# Design review: a minibinder for an LTXXQ motif family protein

The starting design is a 72-residue helical minibinder that rests its second and third helices against a largely helical site. Its target is an LTXXQ motif family protein from Reinekea marinisedimentorum, or possibly one domain of it. All structures and binding effects described here are computed rather than measured, and they may be mistaken.

Target sequence: MKNMKTKLAAAGLALVMSASAVSSFAGTDDASSLDYIYGELGLTAEQQLAANDAISDLKQNQTSWGSLISVKRHSDKASTAQMQTMTRAYLNAQEAGLMDKLDDVMTDGQAEQLVAFVEVNMPAPDYFAYLDADD

Starting binder: SSEEEKEERVRKAMERAREILRTREPEDVTEEEFAEILDLITELFISDSEEAQELIDELFDFGFEILDAYEQ

Predicted complex (target, then binder):
């Protein structure tokens, strides 16, 4: 239980501290952005392949969650606030899973920097954007 | 083969989901088990079956109970 609260706080801080880097990568696709950070971290080809698989899994899971949220947002069983809370828990669990996979194949420092880069440059979808629309 | 792999994934996810719901109390769920519950929800979502959809609803309700227990 205590690790869940710590992971949530760390994810929030990393996102805020990395916000300015997003503008630096505007106009590049995800593959170009990953090649940049892989080079900066000095990853081997094997490490890059493992990172590709782990990041692809993360992105597939985020897409699946989006489809589920799209269906469930019309349900009477859960409030919007409950769905947002569960979504944050899900995204934090997915980030922790990415970190765990990367720790198997690279240094903690490399993994932390790559996770932070992914959070800033390949952010999860805004599953609740429909709430902010004035149209 | 791809359809058979999908059916096997769903069946395993349903079996695991039922085991968790049958044997675990919200206050006893570890962080690793909670992450597994959230992954099971996405695994079950690929199925059209009414049974899988009912399990998704049960897992969501269980997840909200887990989050409430964390506040204690």
């Amino acid at each position: 239980m205590k690790n869940m609260k710590t992971k949530l706080a760390a994810a929030g801080l990393a996102l805020v501290m990395s916000a300015s880097a997003v503008s630096s990568f505007a106009g590049t696709d995800d593959a170009s952005s990953l090649d940049y950070i892989y080079g900066e971290l000095g990853l081997t080809a094997e490490q890059q392949l493992a990172a590709n698989d782990a990041i692809s899994d993360l992105k597939q899971n985020q897409t699946s969650w989006g489809s589920l949220i799209s269906v469930k947002r019309h349900s009477d069983k859960a409030s919007t606030a409950q769905m947002q809370t569960m979504t944050r828990a899900y995204l934090n669990a997915q980030e922790a899973g990415l970190m765990d996979k990367l720790d198997d194949v690279m240094t903690d420092g490399q993994a932390e920097q790559l996770v932070a880069f992914v959070e800033v440059n390949m952010p999860a979808p805004d599953y609740f954007a429909y709430l902010d629309a004035d149209d | 083969s791809s359809e058979e792999e999908k059916e096997e994934r769903v069946r395993k996810a349903m079996e695991r989901a039922r085991e968790i719901l049958r044997t675990r109390e919200p206050e006893d769920v570890t962080e690793e088990e909670f992450a597994e519950i959230l992954d099971l929800i996405t695994e079950l979502f690929i199925s059209d079956s009414e049974e899988a959809q009912e399990l998704i609803d049960e897992l969501f309700d269980f997840g909200f109970e887990i989050l409430d227990a964390y506040e204690q």

On binder helix 2, F34 and L38 cover target M86 and A89, while I41, T42 and F45 lie along the target stretch from S64 to V71. On helix 3, binder F60 sits among target W65, L68, K72, M83 and M86, with binder F64 and L67 extending the cover over M86. Binder D39 and D57 supply polar links to target Q94 and to target K72 and K77, respectively. Binder E31, F34 and Y70 also touch target M4.

Every substitution is in the binder. Each mutant is compared with the parent sequence, the best design up to that point.

## 1. L38→A

L38, on helix 2, packs against target M86, A89 and Y90. Shortening it to alanine brings a large predicted loss. The mutant has no reliable bound structure, probably because a methyl group leaves this hydrophobic patch underfilled in the starting arrangement.

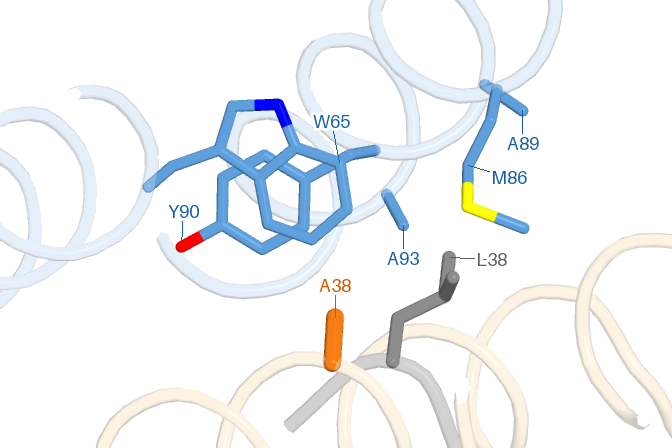
L38→A near target M86, A89 and Y90, with the old side chain gray, the new one orange and target residues blue. Only one of the repeated predictions is pictured each time, with dashes for its possible hydrogen bonds; the text follows the consensus of the predictions, so the two can differ.

## 2. D39→E

D39, on helix 2, hydrogen-bonds to target Q94, and glutamate lengthens it by a methylene. The ranking is essentially unchanged, so the parent stays. E39 keeps the bond, suggesting that either acid can reach Q94. Binder E31, F34 and Y70 lose contact with target M4 at no evident cost.

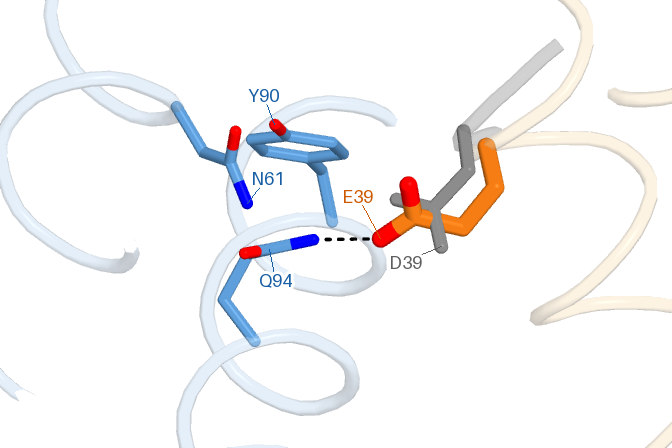
D39→E with target N61, Y90 and Q94.

## 3. A35→M

A35, also on helix 2, only grazes target A93. The calculation disfavors methionine here. No dependable placement emerges, and one possibility is that the space beside A93 is too shallow for a long side chain.

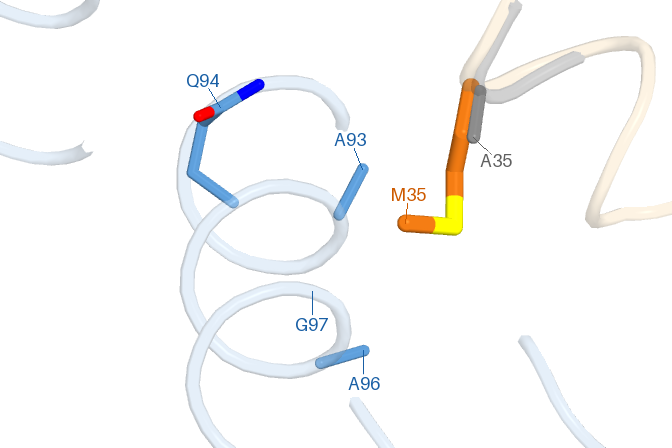
A35→M superposed on the parent pose, near target A93, Q94, A96 and G97.

## 4. Y70→M

Y70, at the end of helix 3, lies against target M1 and M4. Replacing it with methionine leaves the ranking about level, and tyrosine is retained. M70 makes no persistent target contact, and binder E31 and F34 again release M4. The target's extreme N-terminus seems to contribute little.

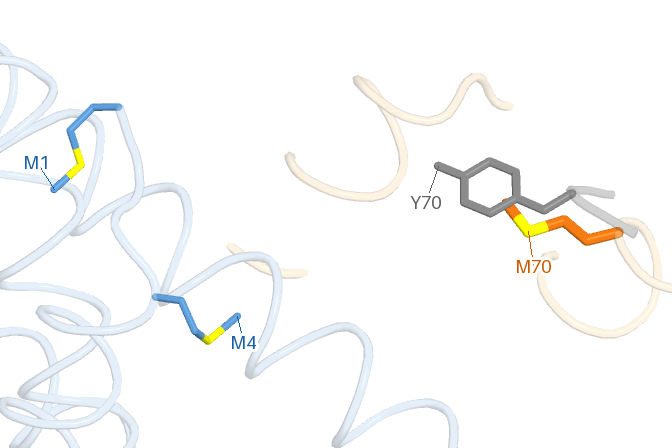
Y70→M with target M1 and M4.

## 5. T42→V

T42, on helix 2, packs against target S64, W65 and Y90. Valine keeps its branched shape but exchanges the hydroxyl for a methyl. The result is a predicted gain, and V42 enters the parent sequence.

V42 touches W65 and Y90 but no longer S64, and the binder's contacts with target M4 drop away. A nonpolar group probably suits these aromatic neighbors better than a hydroxyl, which is costly to bury without a partner.

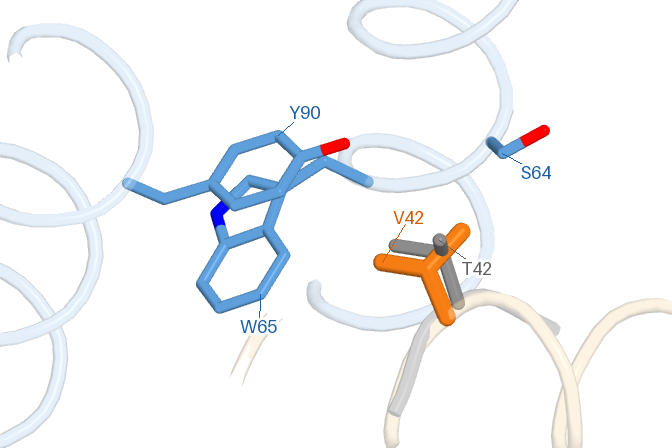
T42→V with target S64, W65 and Y90.

## 6. R18→E

R18 sits on helix 1 and has no lasting contact with the target. Reversing its charge ranks better, so E18 is carried forward. Glutamate does not touch the target either, leaving the gain unexplained by contacts. An effect on the binder's own helices or overall charge is possible.

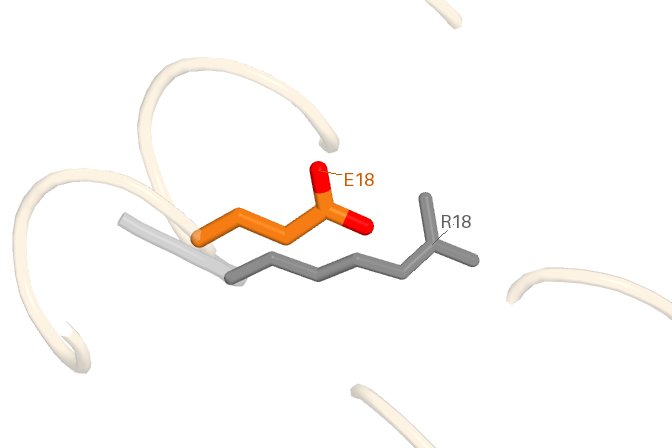
R18→E, with no target residue near enough to draw.

## 7. D57→F and D68→A

Both substitutions remove an acid from helix 3. In the parent, D57 forms a salt bridge with target K72, while D68 has no stable partner on the target. The double mutant ranks far worse, and its position on the target is uncertain. Losing the salt bridge may contribute, but the two changes cannot be separated here.

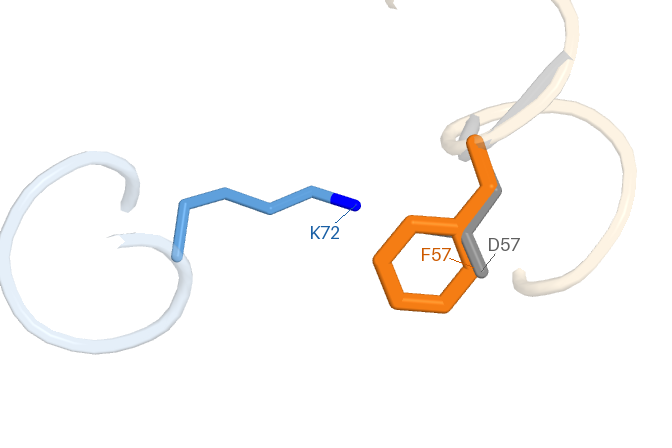
D57→F superposed on the parent pose, beside target K72.

## 8. L38→A and D57→F

This mutant shrinks L38, which covers target M86, A89 and Y90, and puts an aromatic ring in place of D57, the partner of target K72. The calculation favors the pair, and both substitutions join the parent sequence.

The binder shifts on the target. A38 touches only A89, and F57 packs against L68. Binder I41 moves from target L68 to W65, binder V42 leaves W65 and gains A93 and Q94, and binder D39 loses its hydrogen bond to Q94.

Each substitution previously appeared in a heavily disfavored mutant. A plausible reading is that they cooperate, with less bulk at 38 allowing a new seating that the ring at 57 stabilizes. The comparisons are imperfect, since mutant 1 had an earlier parent and mutant 7 also carried D68→A.

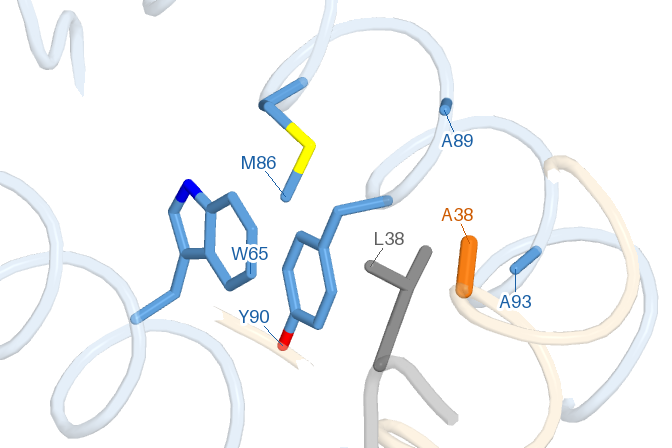
L38→A with target W65, M86, A89, Y90 and A93.

## 9. E58→R

E58 follows F57 on helix 3 but does not engage the target consistently. Arginine produces a large predicted loss, with no trustworthy model of the complex. Contacts offer no explanation, although extra positive charge could be unwelcome on a helix that passes target lysines.

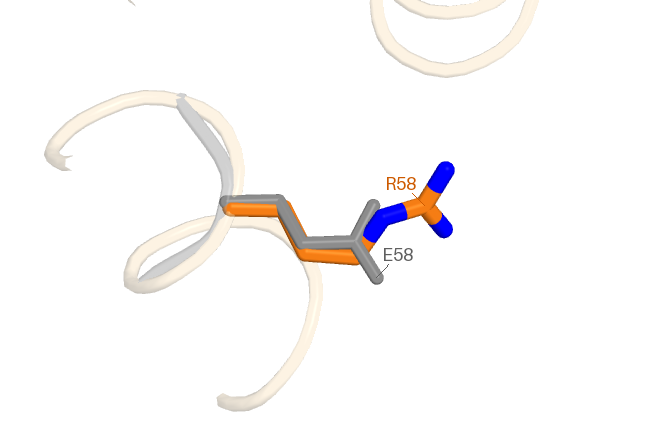
E58→R superposed on the parent pose, with no target residue within drawing range.

## 10. A38→K

A38 now rests against target A89. Lysine, long and positively charged, is strongly disfavored by the calculation. The binder cannot be placed with confidence. The shifted pose probably leaves little room here, and a charge would be poorly accommodated on this mostly nonpolar patch.

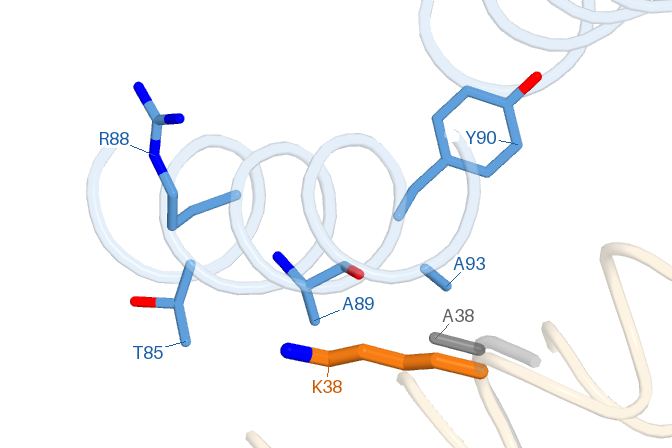
A38→K superposed on the parent pose, near target T85, R88, A89, Y90 and A93.

## 11. E3→L

E3, at the start of helix 1, makes no sustained target contact. With leucine there, the design ranks much worse and has no well-defined bound pose. The interface does not account for this. An acid near a helix's N-terminus often stabilizes it, so the effect may lie within the binder.

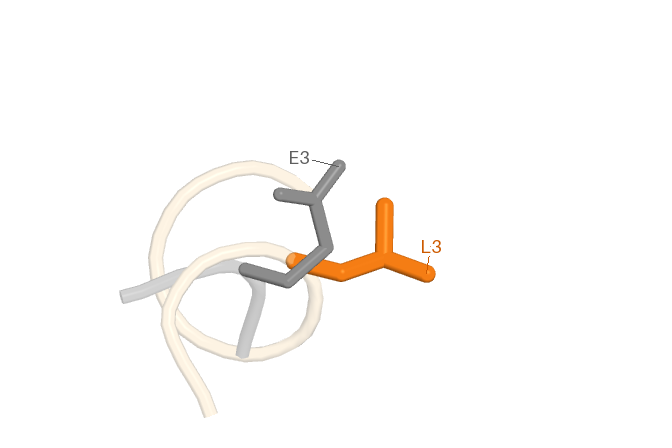
E3→L superposed on the parent pose, with no target residue close enough to show.

## 12. E25→K

E25 lies in the loop after helix 1, without a regular partner on the target. Switching it to lysine gives a large predicted loss and an unreliable complex. Again, no lost contact explains it. Like mutants 9 and 11, this one makes the binder less negative, which hints at a role for overall charge without establishing one.

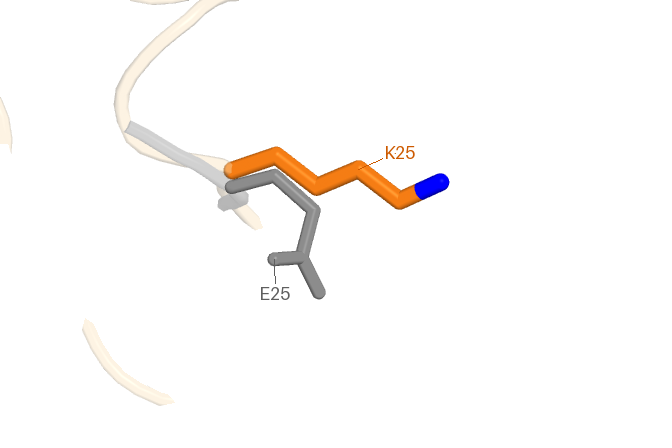
E25→K superposed on the parent pose, with no target residue nearby to draw.

## 13. Y70→W

In the current parent, Y70 no longer holds any steady contact with the target. The larger tryptophan ranks better and is kept. W70 also stays clear of the target, so the reason is not visible at the interface. It might improve packing within the binder, though that is conjecture.

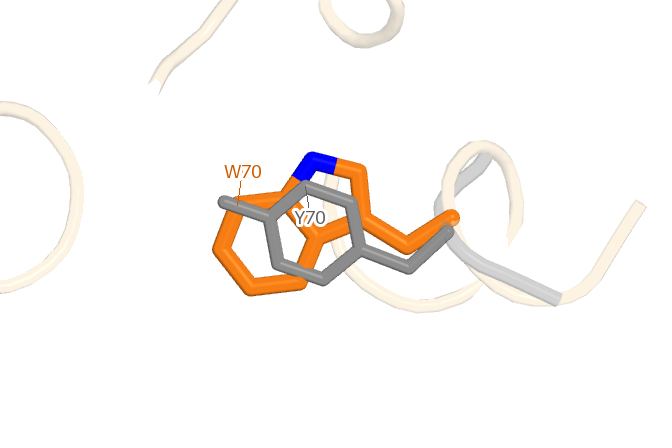
Y70→W with the parent binder superposed on the mutant's pose and no target residue near enough to draw.

## 14. F60→Y

F60, on helix 3, is surrounded by target W65, L68, I69, K72 and M86. Adding a hydroxyl to its ring leads to a predicted loss.

Y60 retains most of these neighbors and hydrogen-bonds to the backbone of L68, but it loses M86. Binder I41 also trades target W65 for Y90. The new bond apparently does not repay the burial of a polar group and the altered packing.

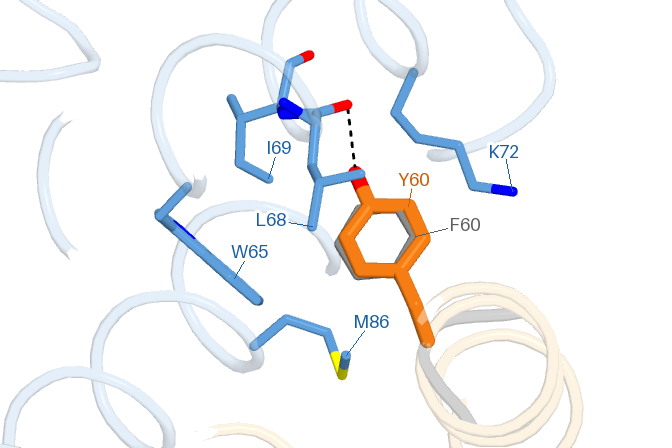
F60→Y among target W65, L68, I69, K72 and M86.

## 15. L67→T

L67, late in helix 3, packs against target Q82, T85 and M86. The calculation heavily disfavors threonine, and no convincing bound arrangement results. Being shorter and more polar, threonine would probably cover M86 less well. It is also a poorer helix former than leucine.

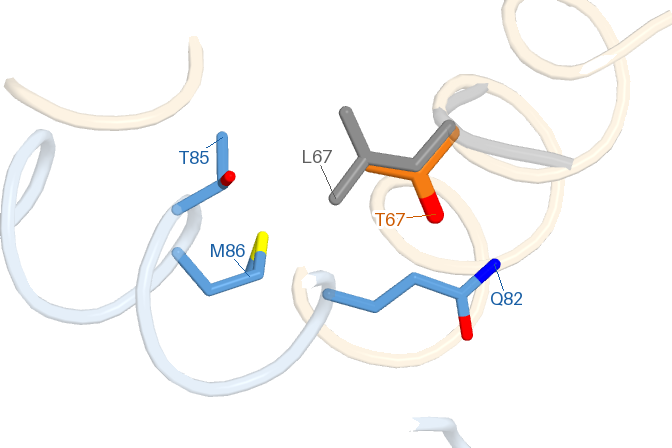
L67→T superposed on the parent pose, beside target Q82, T85 and M86.

## 16. F57→D

F57 packs against target A9 and L68 in the current parent. This substitution restores the starting aspartate while leaving A38 in place. The mutant ranks far worse.

D57 regains its salt bridge with target K72, but the binder adopts a different pose. This isolates position 57: with alanine at 38, the ring's hydrophobic packing appears to be worth much more than the ion pair. It also fits the loss in mutant 1, which likewise combined A38 with D57.

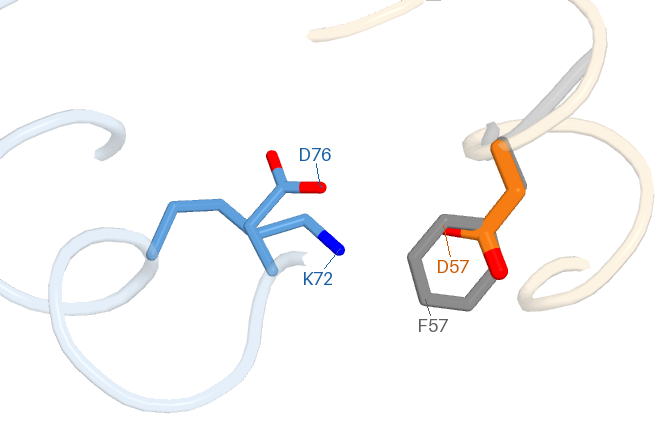
F57→D near target K72 and D76, with the parent binder superposed on the mutant's pose.

## 17. D61→P

D61, in the middle of helix 3, forms salt bridges with target K5 and K72. Proline causes a large predicted loss, leaving the complex poorly determined. It removes the charge and is also likely to distort the helix beside F60, so the result cannot be assigned to the salt bridges alone.

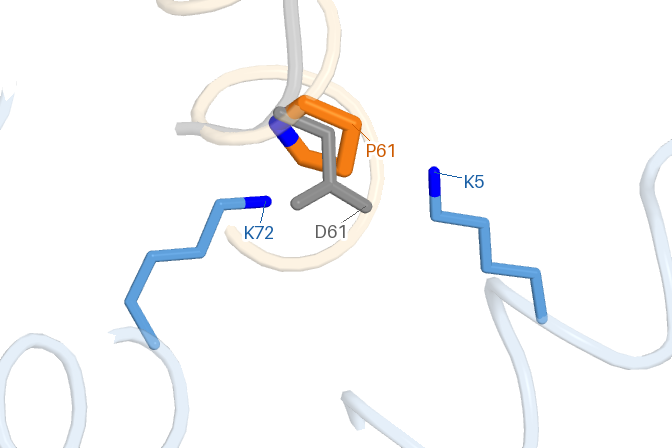
D61→P superposed on the parent pose, with target K5 and K72.

## 18. A38→Y

Tyrosine puts a bulky ring where A38 meets target A89. The design falls far down the ranking and yields no credible pose. Together with the lysine result, this suggests that the shifted interface needs a small residue here, even though leucine suited the starting one.

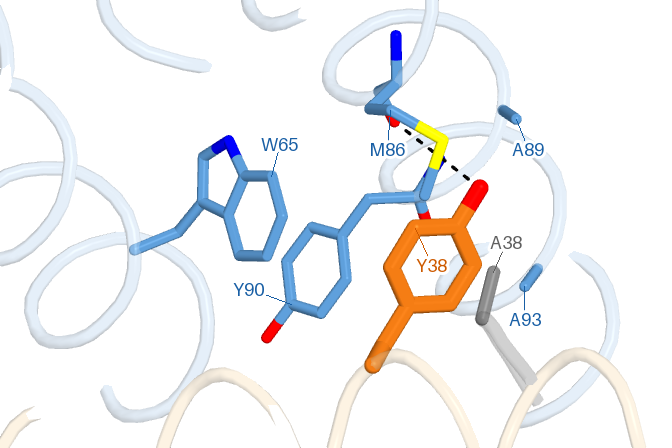
A38→Y with target W65, M86, A89, Y90 and A93.

## 19. I46→L and Q53→F

I46, on helix 2, only brushes target K101, while Q53, on helix 3, packs against target L13 and M17. The pair is strongly disfavored, and the calculation finds no secure placement. A rigid ring at 53 might crowd the target helix, or leucine at 46 might disturb the binder's packing. Neither is tested alone.

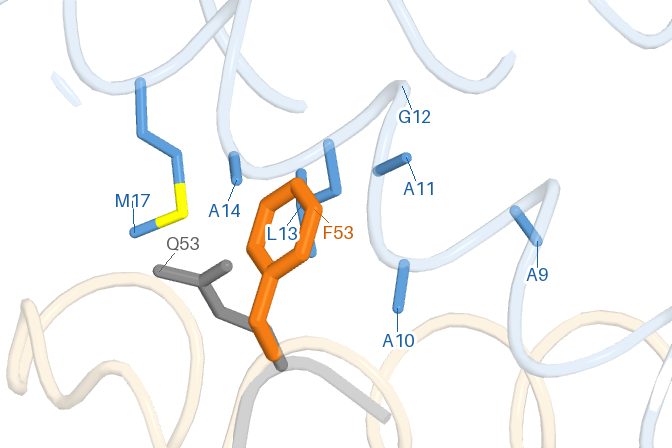
Q53→F superposed on the parent pose, near target A9, A10, L13, A14 and M17.

## The final design and what the target favors

The best design is mutant 13, which carries R18→E, L38→A, T42→V, D57→F and Y70→W. It ranks far better than the starting design, and its interface is predicted with confidence.

Final binder: SSEEEKEERVRKAMERAEEILRTREPEDVTEEEFAEIADLIVELFISDSEEAQELIFELFDFGFEILDAWEQ

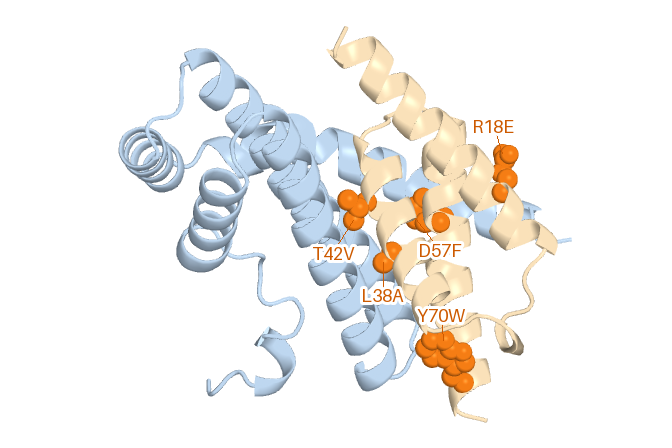
The final complex, with the target pale blue, the binder pale orange and side chains that differ from the start shown as orange spheres.

The predictions favor hydrophobic coverage of target W65, L68, M86, A89 and Y90. On binder helix 2, that means valine over threonine at 42 and a small residue at 38, provided phenylalanine occupies 57. F34, I41 and F45 complete this face in the model, although none is varied.

On binder helix 3, the calculation prefers phenylalanine at 57 against target A9 and L68, phenylalanine over tyrosine at 60, and leucine over threonine at 67. The untested F64 also packs against target M86. Around this core, binder D61 pairs with target K5 and K72, D68 and E71 hydrogen-bond to target Q82, and Q53 and E54 rest on the target's N-terminal helix. Binder E18 and W70 are favored for reasons the contacts do not reveal.

The predictions argue against long or bulky residues at binder position 38 in the final pose, polar groups in the hydrophobic core, proline within helix 3, and replacing the binder's acids at 3, 25 and 58 with hydrophobic or basic residues. Methionine at 35 is also disfavored, though only tested in the starting pose. Above all, they favor treating binder positions 38 and 57 as a pair, with a small side chain at 38 and a hydrophobic ring at 57.